Variants of a minibinder against a 6-phosphogluconate dehydrogenase NADP-binding domain-containing protein

The target is a 6-phosphogluconate dehydrogenase NADP-binding domain-containing protein, or possibly one domain of it.

Target sequence: MSMRVSIVGMGKTGTLAAQRLLAADPDIALTLYDIEPGRCEDFRGSATLATSAREALEESDTIVLALPREREIDRTLERFSDGNVTAPVAGKLIVDLEPPCAERAHSLDQAIVAAGGRYTCAPLRATADAPGAEARLLNALALGG

Starting binder, the first baseline: PTAEELDLMRHIEKAREEMRKFARLARENPGTRDGRTYVLVYKFLAAEAASVIALLEAAKRRRLA

Predicted structure:
Amino acid sequence: MSMRVSIVGMGKTGTLAAQRLLAADPDIALTLYDIEPGRCEDFRGSATLATSAREALEESDTIVLALPREREIDRTLERFSDGNVTAPVAGKLIVDLEPPCAERAHSLDQAIVAAGGRYTCAPLRATADAPGAEARLLNALALGG
Amino acid sequence: PTAEELDLMRHIEKAREEMRKFARLARENPGTRDGRTYVLVYKFLAAEAASVIALLEAAKRRRLA
């Protein structure tokens, strides 16, 4: 049974998460989305590349958020001025790797739960841009060697 | 230990704290999709800790060389 996981946000944190998820579960069905589609291209063949946040949410039971700005989180969850989440989160677990401050994380949790989803934080520290890219290359060379 | 080494040690401990949380969540949700997700998060936190441990060991070697 493949885990169906989507990552929304493919900056440093999302890229690290994708690498680690693929290494941890070789059978994972991973879907990636970023507003900058080129950020997902290194994973073509290893993951499905979604064309919208909604598509990414629809493809998976677990949604990993790696979005540093609250506005991006709101846009992904189709959260309007009334604070309601209208994106398809029902029955899904949302794992937030870059949670906002405690007060805003609590508000987000409540809105996701009201929409039928579940929310948890798993703060992931990106080790660094250059070391992350270099580590990926060095790992690929070692594995290929 | 250097400031770099102490920072890496703090990073390792933080990752291990998160691992304990997700190990607990997994035990509380056996045989469920959520439980499988918590195991997966545990695994990628373990990979993070291993990477940072390797950085710490490299920093120690540079200092002691």

Every structure and every verdict on binding here comes from computational prediction, not from measurement.

The first variant carries Asp34→Tyr in the binder's second helix, and the predicted effect is negative. Asp34 forms a salt bridge with target Arg118, which an uncharged ring cannot replace. That loss is a likely cause, though the variant cannot be placed reliably on the target.

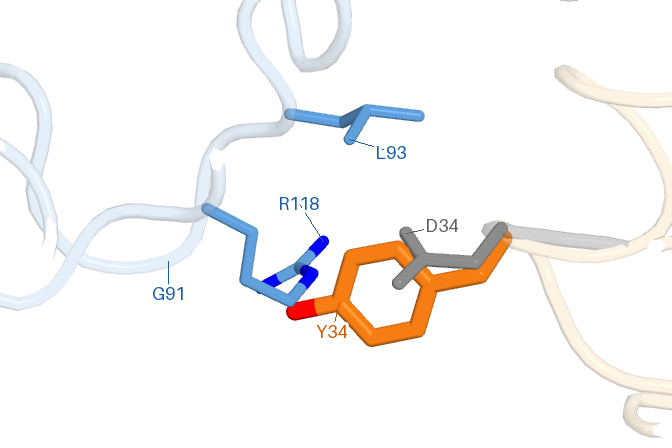
Asp34→Tyr laid onto the baseline pose, with the old side chain in gray, the new one in orange and target Gly91, Leu93 and Arg118 in blue. The close-ups each come from a single predicted structure, whose polar contacts are dashed; some don't hold up in repeat predictions, and the text doesn't count them.

Glu18→Lys, in the first helix, has a negative predicted effect. Glu18 only grazes the target's Cys121, Ala122 and Pro123, and the lysine's position is uncertain. The charge reversal may matter, but these contacts do not explain the result.

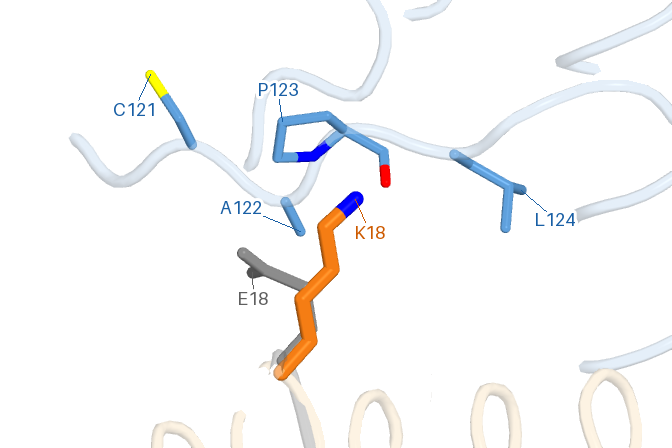
Glu18→Lys overlaid on the baseline pose beside target Cys121, Ala122, Pro123 and Leu124.

For Leu40→Lys, in the second helix, the predicted effect is negative. Leu40 rests against Leu21 in a target helix. No dependable model of the new complex emerges, but burying a charge at this hydrophobic contact is probably costly.

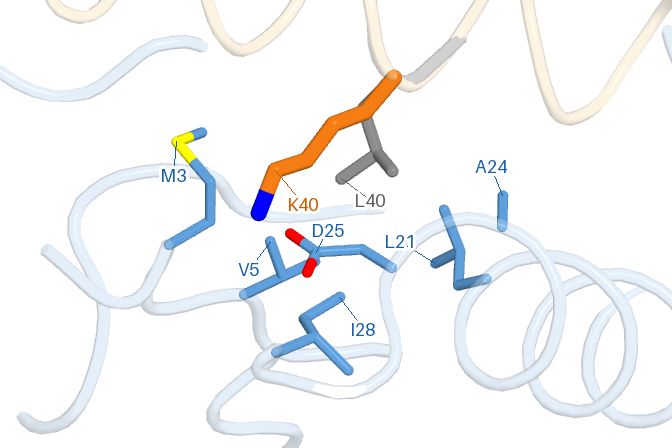
Leu40→Lys on the baseline pose, with target residues including Met3, Leu21 and Ala24.

Asp34→Leu returns to the position facing target Arg118, with a negative predicted effect. Leucine is near aspartate in size but cannot make the salt bridge, and its own contacts are unresolved. Taken with the tyrosine variant, this points more to the missing charge than to bulk.

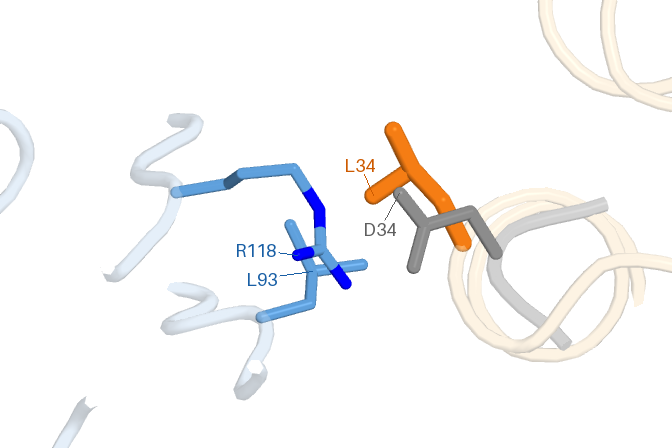
Asp34→Leu superimposed on the baseline pose near target Leu93 and Arg118.

The predicted effect of Phe22→Ile, in the first helix, is negative. The phenylalanine ring lies against target Thr120 and Ala122, where a strand gives way to a loop. The shorter, branched isoleucine may cover this surface less well, although the modelled complex is too uncertain to confirm it.

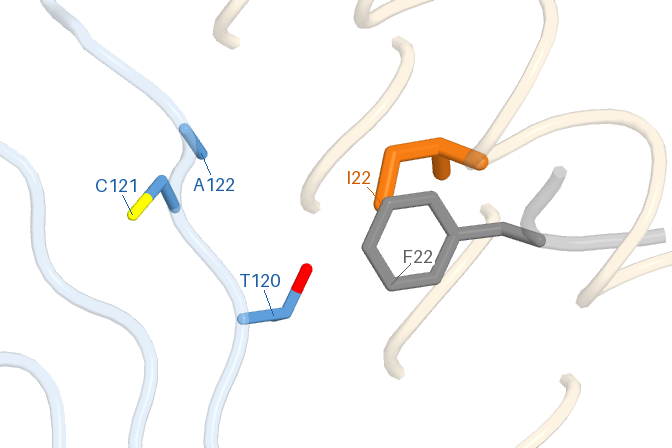
Phe22→Ile with target Thr120, Cys121 and Ala122.

With Thr37→Tyr, in the second helix, the predicted effect is negative. Thr37 hydrogen-bonds to target Thr62 and sits against Leu93, a pair that suits a small side chain with both hydroxyl and methyl groups. The variant has no trustworthy placement. Tyrosine holds its hydroxyl much farther out, so it plausibly loses the bond and crowds the site.

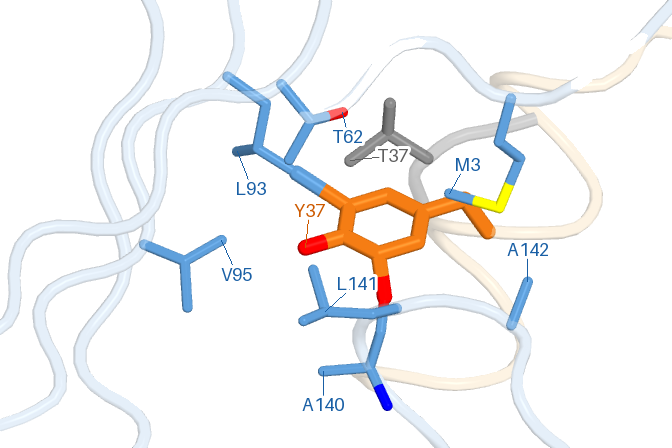
Thr37→Tyr among target residues including Thr62, Leu93 and Val95.

Arg33→Tyr, near the start of the second helix, is neutral in its predicted effect, and the baseline keeps arginine. Arg33 forms a salt bridge with target Asp61. Tyrosine gives that up but still touches Asp61, lies against target Met1 and Met3, and hydrogen-bonds to the backbone of target Arg4. These contacts appear to offset the lost charge pair.

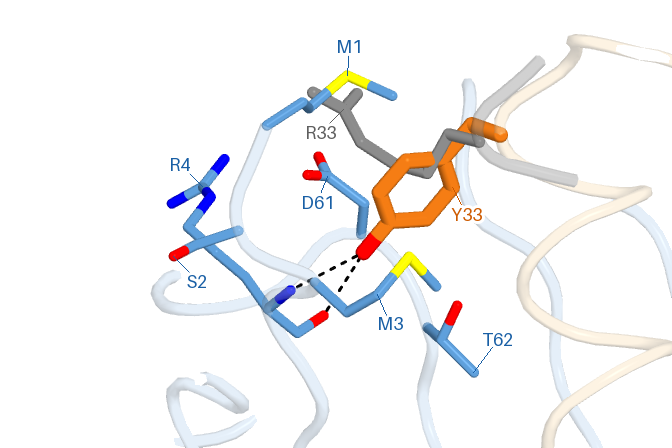
Arg33→Tyr with target residues including Met1, Met3, Arg4 and Asp61.

At the same position, Arg33→Glu has a negative predicted effect. Its contacts cannot be assigned, but an acid facing target Asp61 would turn attraction into repulsion. The salt bridge thus seems replaceable by other contacts, while a like charge is poorly tolerated.

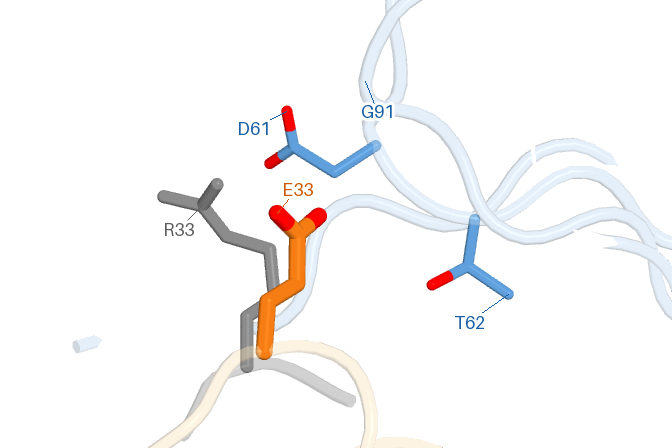
Arg33→Glu laid onto the baseline pose near target Asp61, Thr62 and Gly91.

Farther along the second helix, Val52→Leu gives a negative predicted effect. Val52 only brushes target Thr127, and the leucine variant settles into no reliable arrangement, so the contacts leave this outcome unexplained.

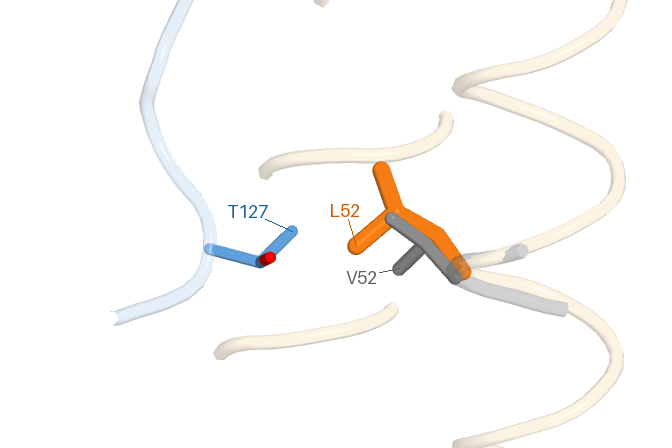
Val52→Leu overlaid on the baseline pose beside target Thr127.

Leu45→His, in the middle of the second helix, has a large positive predicted effect and becomes the baseline. Leu45 makes no lasting contact with the target, whereas histidine lies against target Leu124. Contacts also appear on the first helix, where binder Asp7 forms a salt bridge with target Arg125 and binder Glu18 settles against target Ala122. A ring that can both pack and hydrogen-bond may suit this target loop better than leucine, helping to seat both helices.

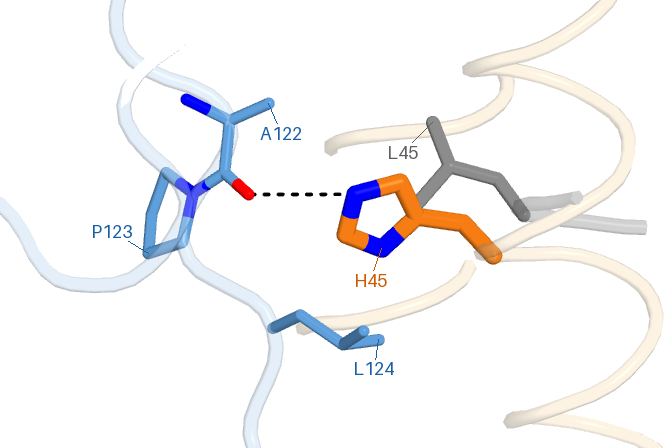
Leu45→His with target Ala122, Pro123 and Leu124.

On the His45 baseline, the predicted effect of Lys14→Glu is positive, and the mutation is carried forward. Lys14, in the first helix, has no steady partner, while glutamate forms a salt bridge with target Arg125. The gain probably comes from offering that arginine another acid in place of a like charge.

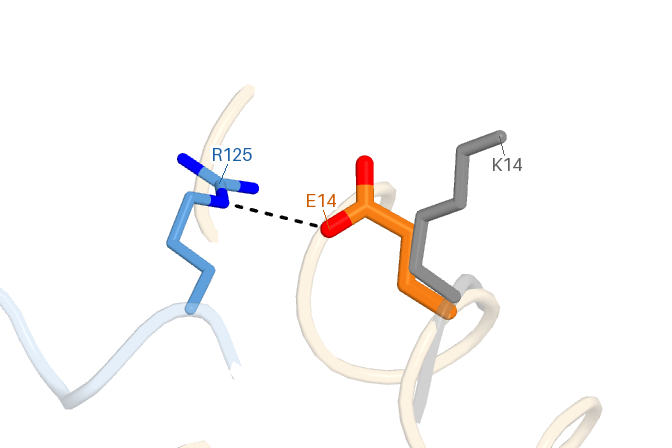
Lys14→Glu with target Arg125.

Val41→Tyr, in the second helix, has a strongly negative predicted effect. Val41 lightly touches target Val95 and Ala122, and the tyrosine variant cannot be positioned with confidence. Light contact need not mean spare room, and the large ring may hold the two surfaces apart.

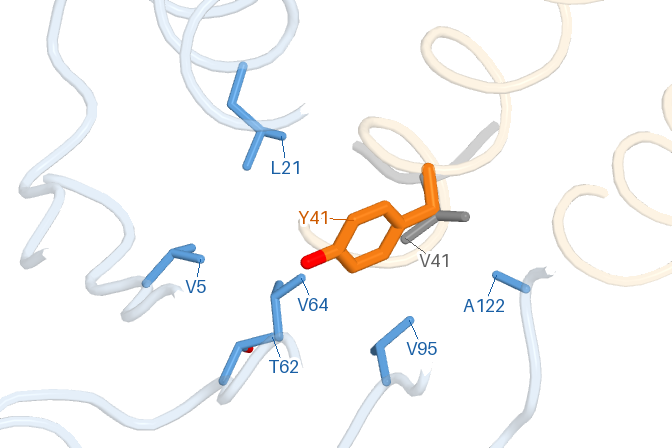
Val41→Tyr among target residues including Val64, Val95 and Ala122.

One helical turn along, Phe44→Leu has a positive predicted effect and joins His45 and Glu14 in the baseline. Both side chains contact target Ala17, Arg20, Leu97 and Leu124, but with leucine present, binder Val41 also packs against target Val95. The smaller hydrophobic group may fill the same site while letting the helix sit closer.

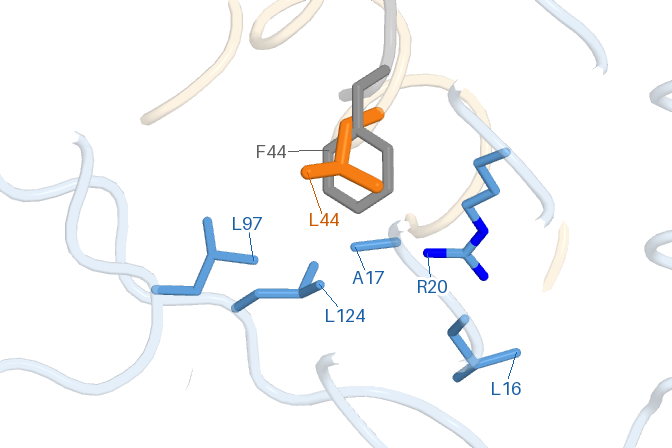
Phe44→Leu with target Leu16, Ala17, Arg20, Leu97 and Leu124.

For the neighbouring mutation Lys43→His, the predicted effect is neutral, so lysine stays. Lys43 leans on target Ala24, which histidine scarcely reaches. That small contact seems to contribute little.

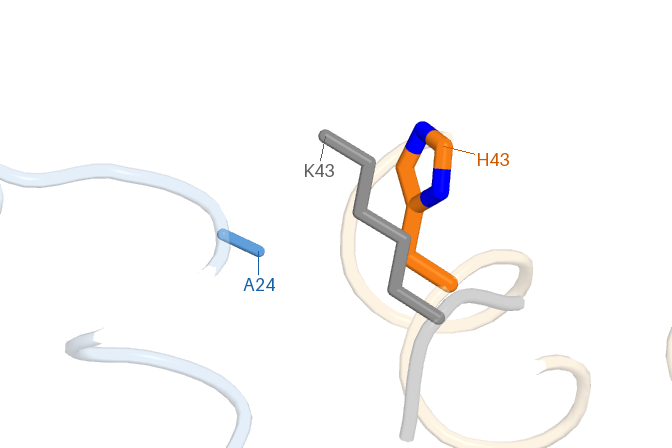
Lys43→His beside target Ala24.

Glu48→Gln, in the second helix, has a neutral predicted effect and is not kept. Glu48 forms a salt bridge with target Arg20, touches the target loop at Leu124, Ala126 and Thr127, and hydrogen-bonds to the Thr127 backbone. Glutamine instead hydrogen-bonds to Arg20 and the backbone of target Arg125, while resting against Arg20 and Leu124. Binder Lys43 and Ser51 also gain contacts with target Leu141 and Glu134, respectively. The rearranged network apparently makes up for the lost charge.

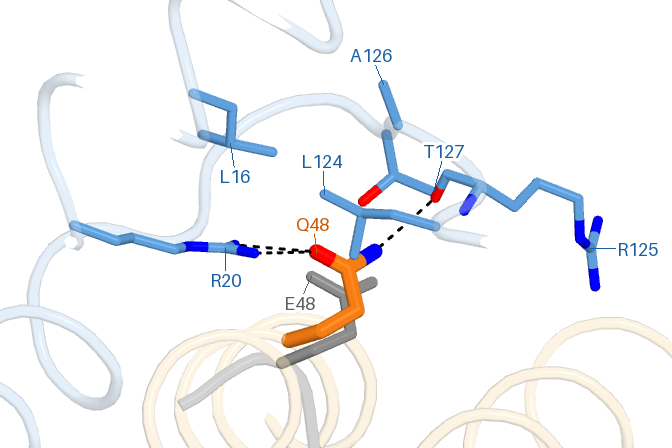
Glu48→Gln with target residues including Arg20, Leu124, Arg125 and Thr127.

The predicted effect of Asp34→Glu is neutral, leaving aspartate in place. Either acid touches target Leu93 and forms the salt bridge with target Arg118. Alongside the tyrosine and leucine variants, this suggests that charge matters more here than exact length.

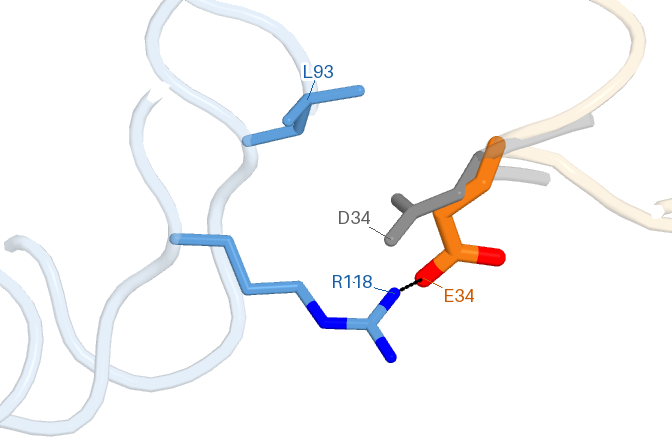
Asp34→Glu with target Leu93 and Arg118.

The best design overall combines Leu45→His, Lys14→Glu and Phe44→Leu, and their predicted effect relative to the start is strongly positive.

Final binder: PTAEELDLMRHIEEAREEMRKFARLARENPGTRDGRTYVLVYKLHAAEAASVIALLEAAKRRRLA

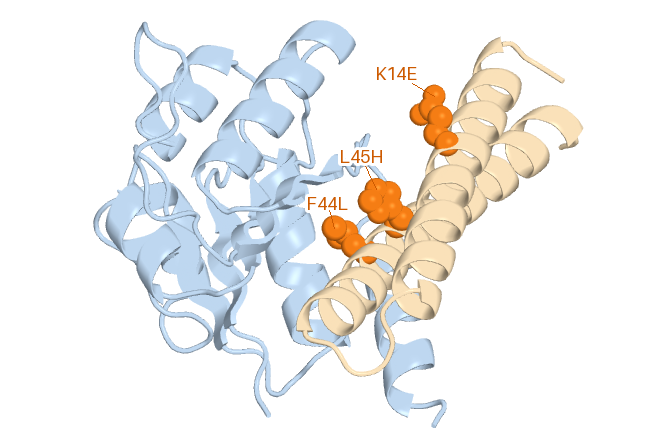
The whole final complex, with the target in pale blue, the binder in pale orange and the changed side chains Glu14, Leu44 and His45 as orange spheres.

The predictions favor a binder that engages the target loop from Ala122 to Thr127 with both helices. Histidine at binder position 45 brings the largest gain, and in the final model it hydrogen-bonds to the backbone of target Ala122 and Pro123 while lying against Ala122 and Leu124. Acids are favored opposite two target arginines, with glutamate at position 14 for Arg125 and either aspartate or glutamate at 34 for Arg118.

For packing, the predictions favor side chains matched to the available space. On the binder, that means leucine over phenylalanine at 44, phenylalanine over isoleucine at 22, leucine at 40, valine at 41 and a small hydrogen-bonding threonine at 37. There is some freedom at positions 33, 43 and 48, which accept tyrosine, histidine and glutamine, respectively.

The models argue against tyrosine at binder position 37 or 41, lysine at 40, removing the acid at 34, and placing an acid at 33 opposite target Asp61. They also disfavor lysine at 18 and leucine at 52, although the original side chains hardly touch the target in the starting design.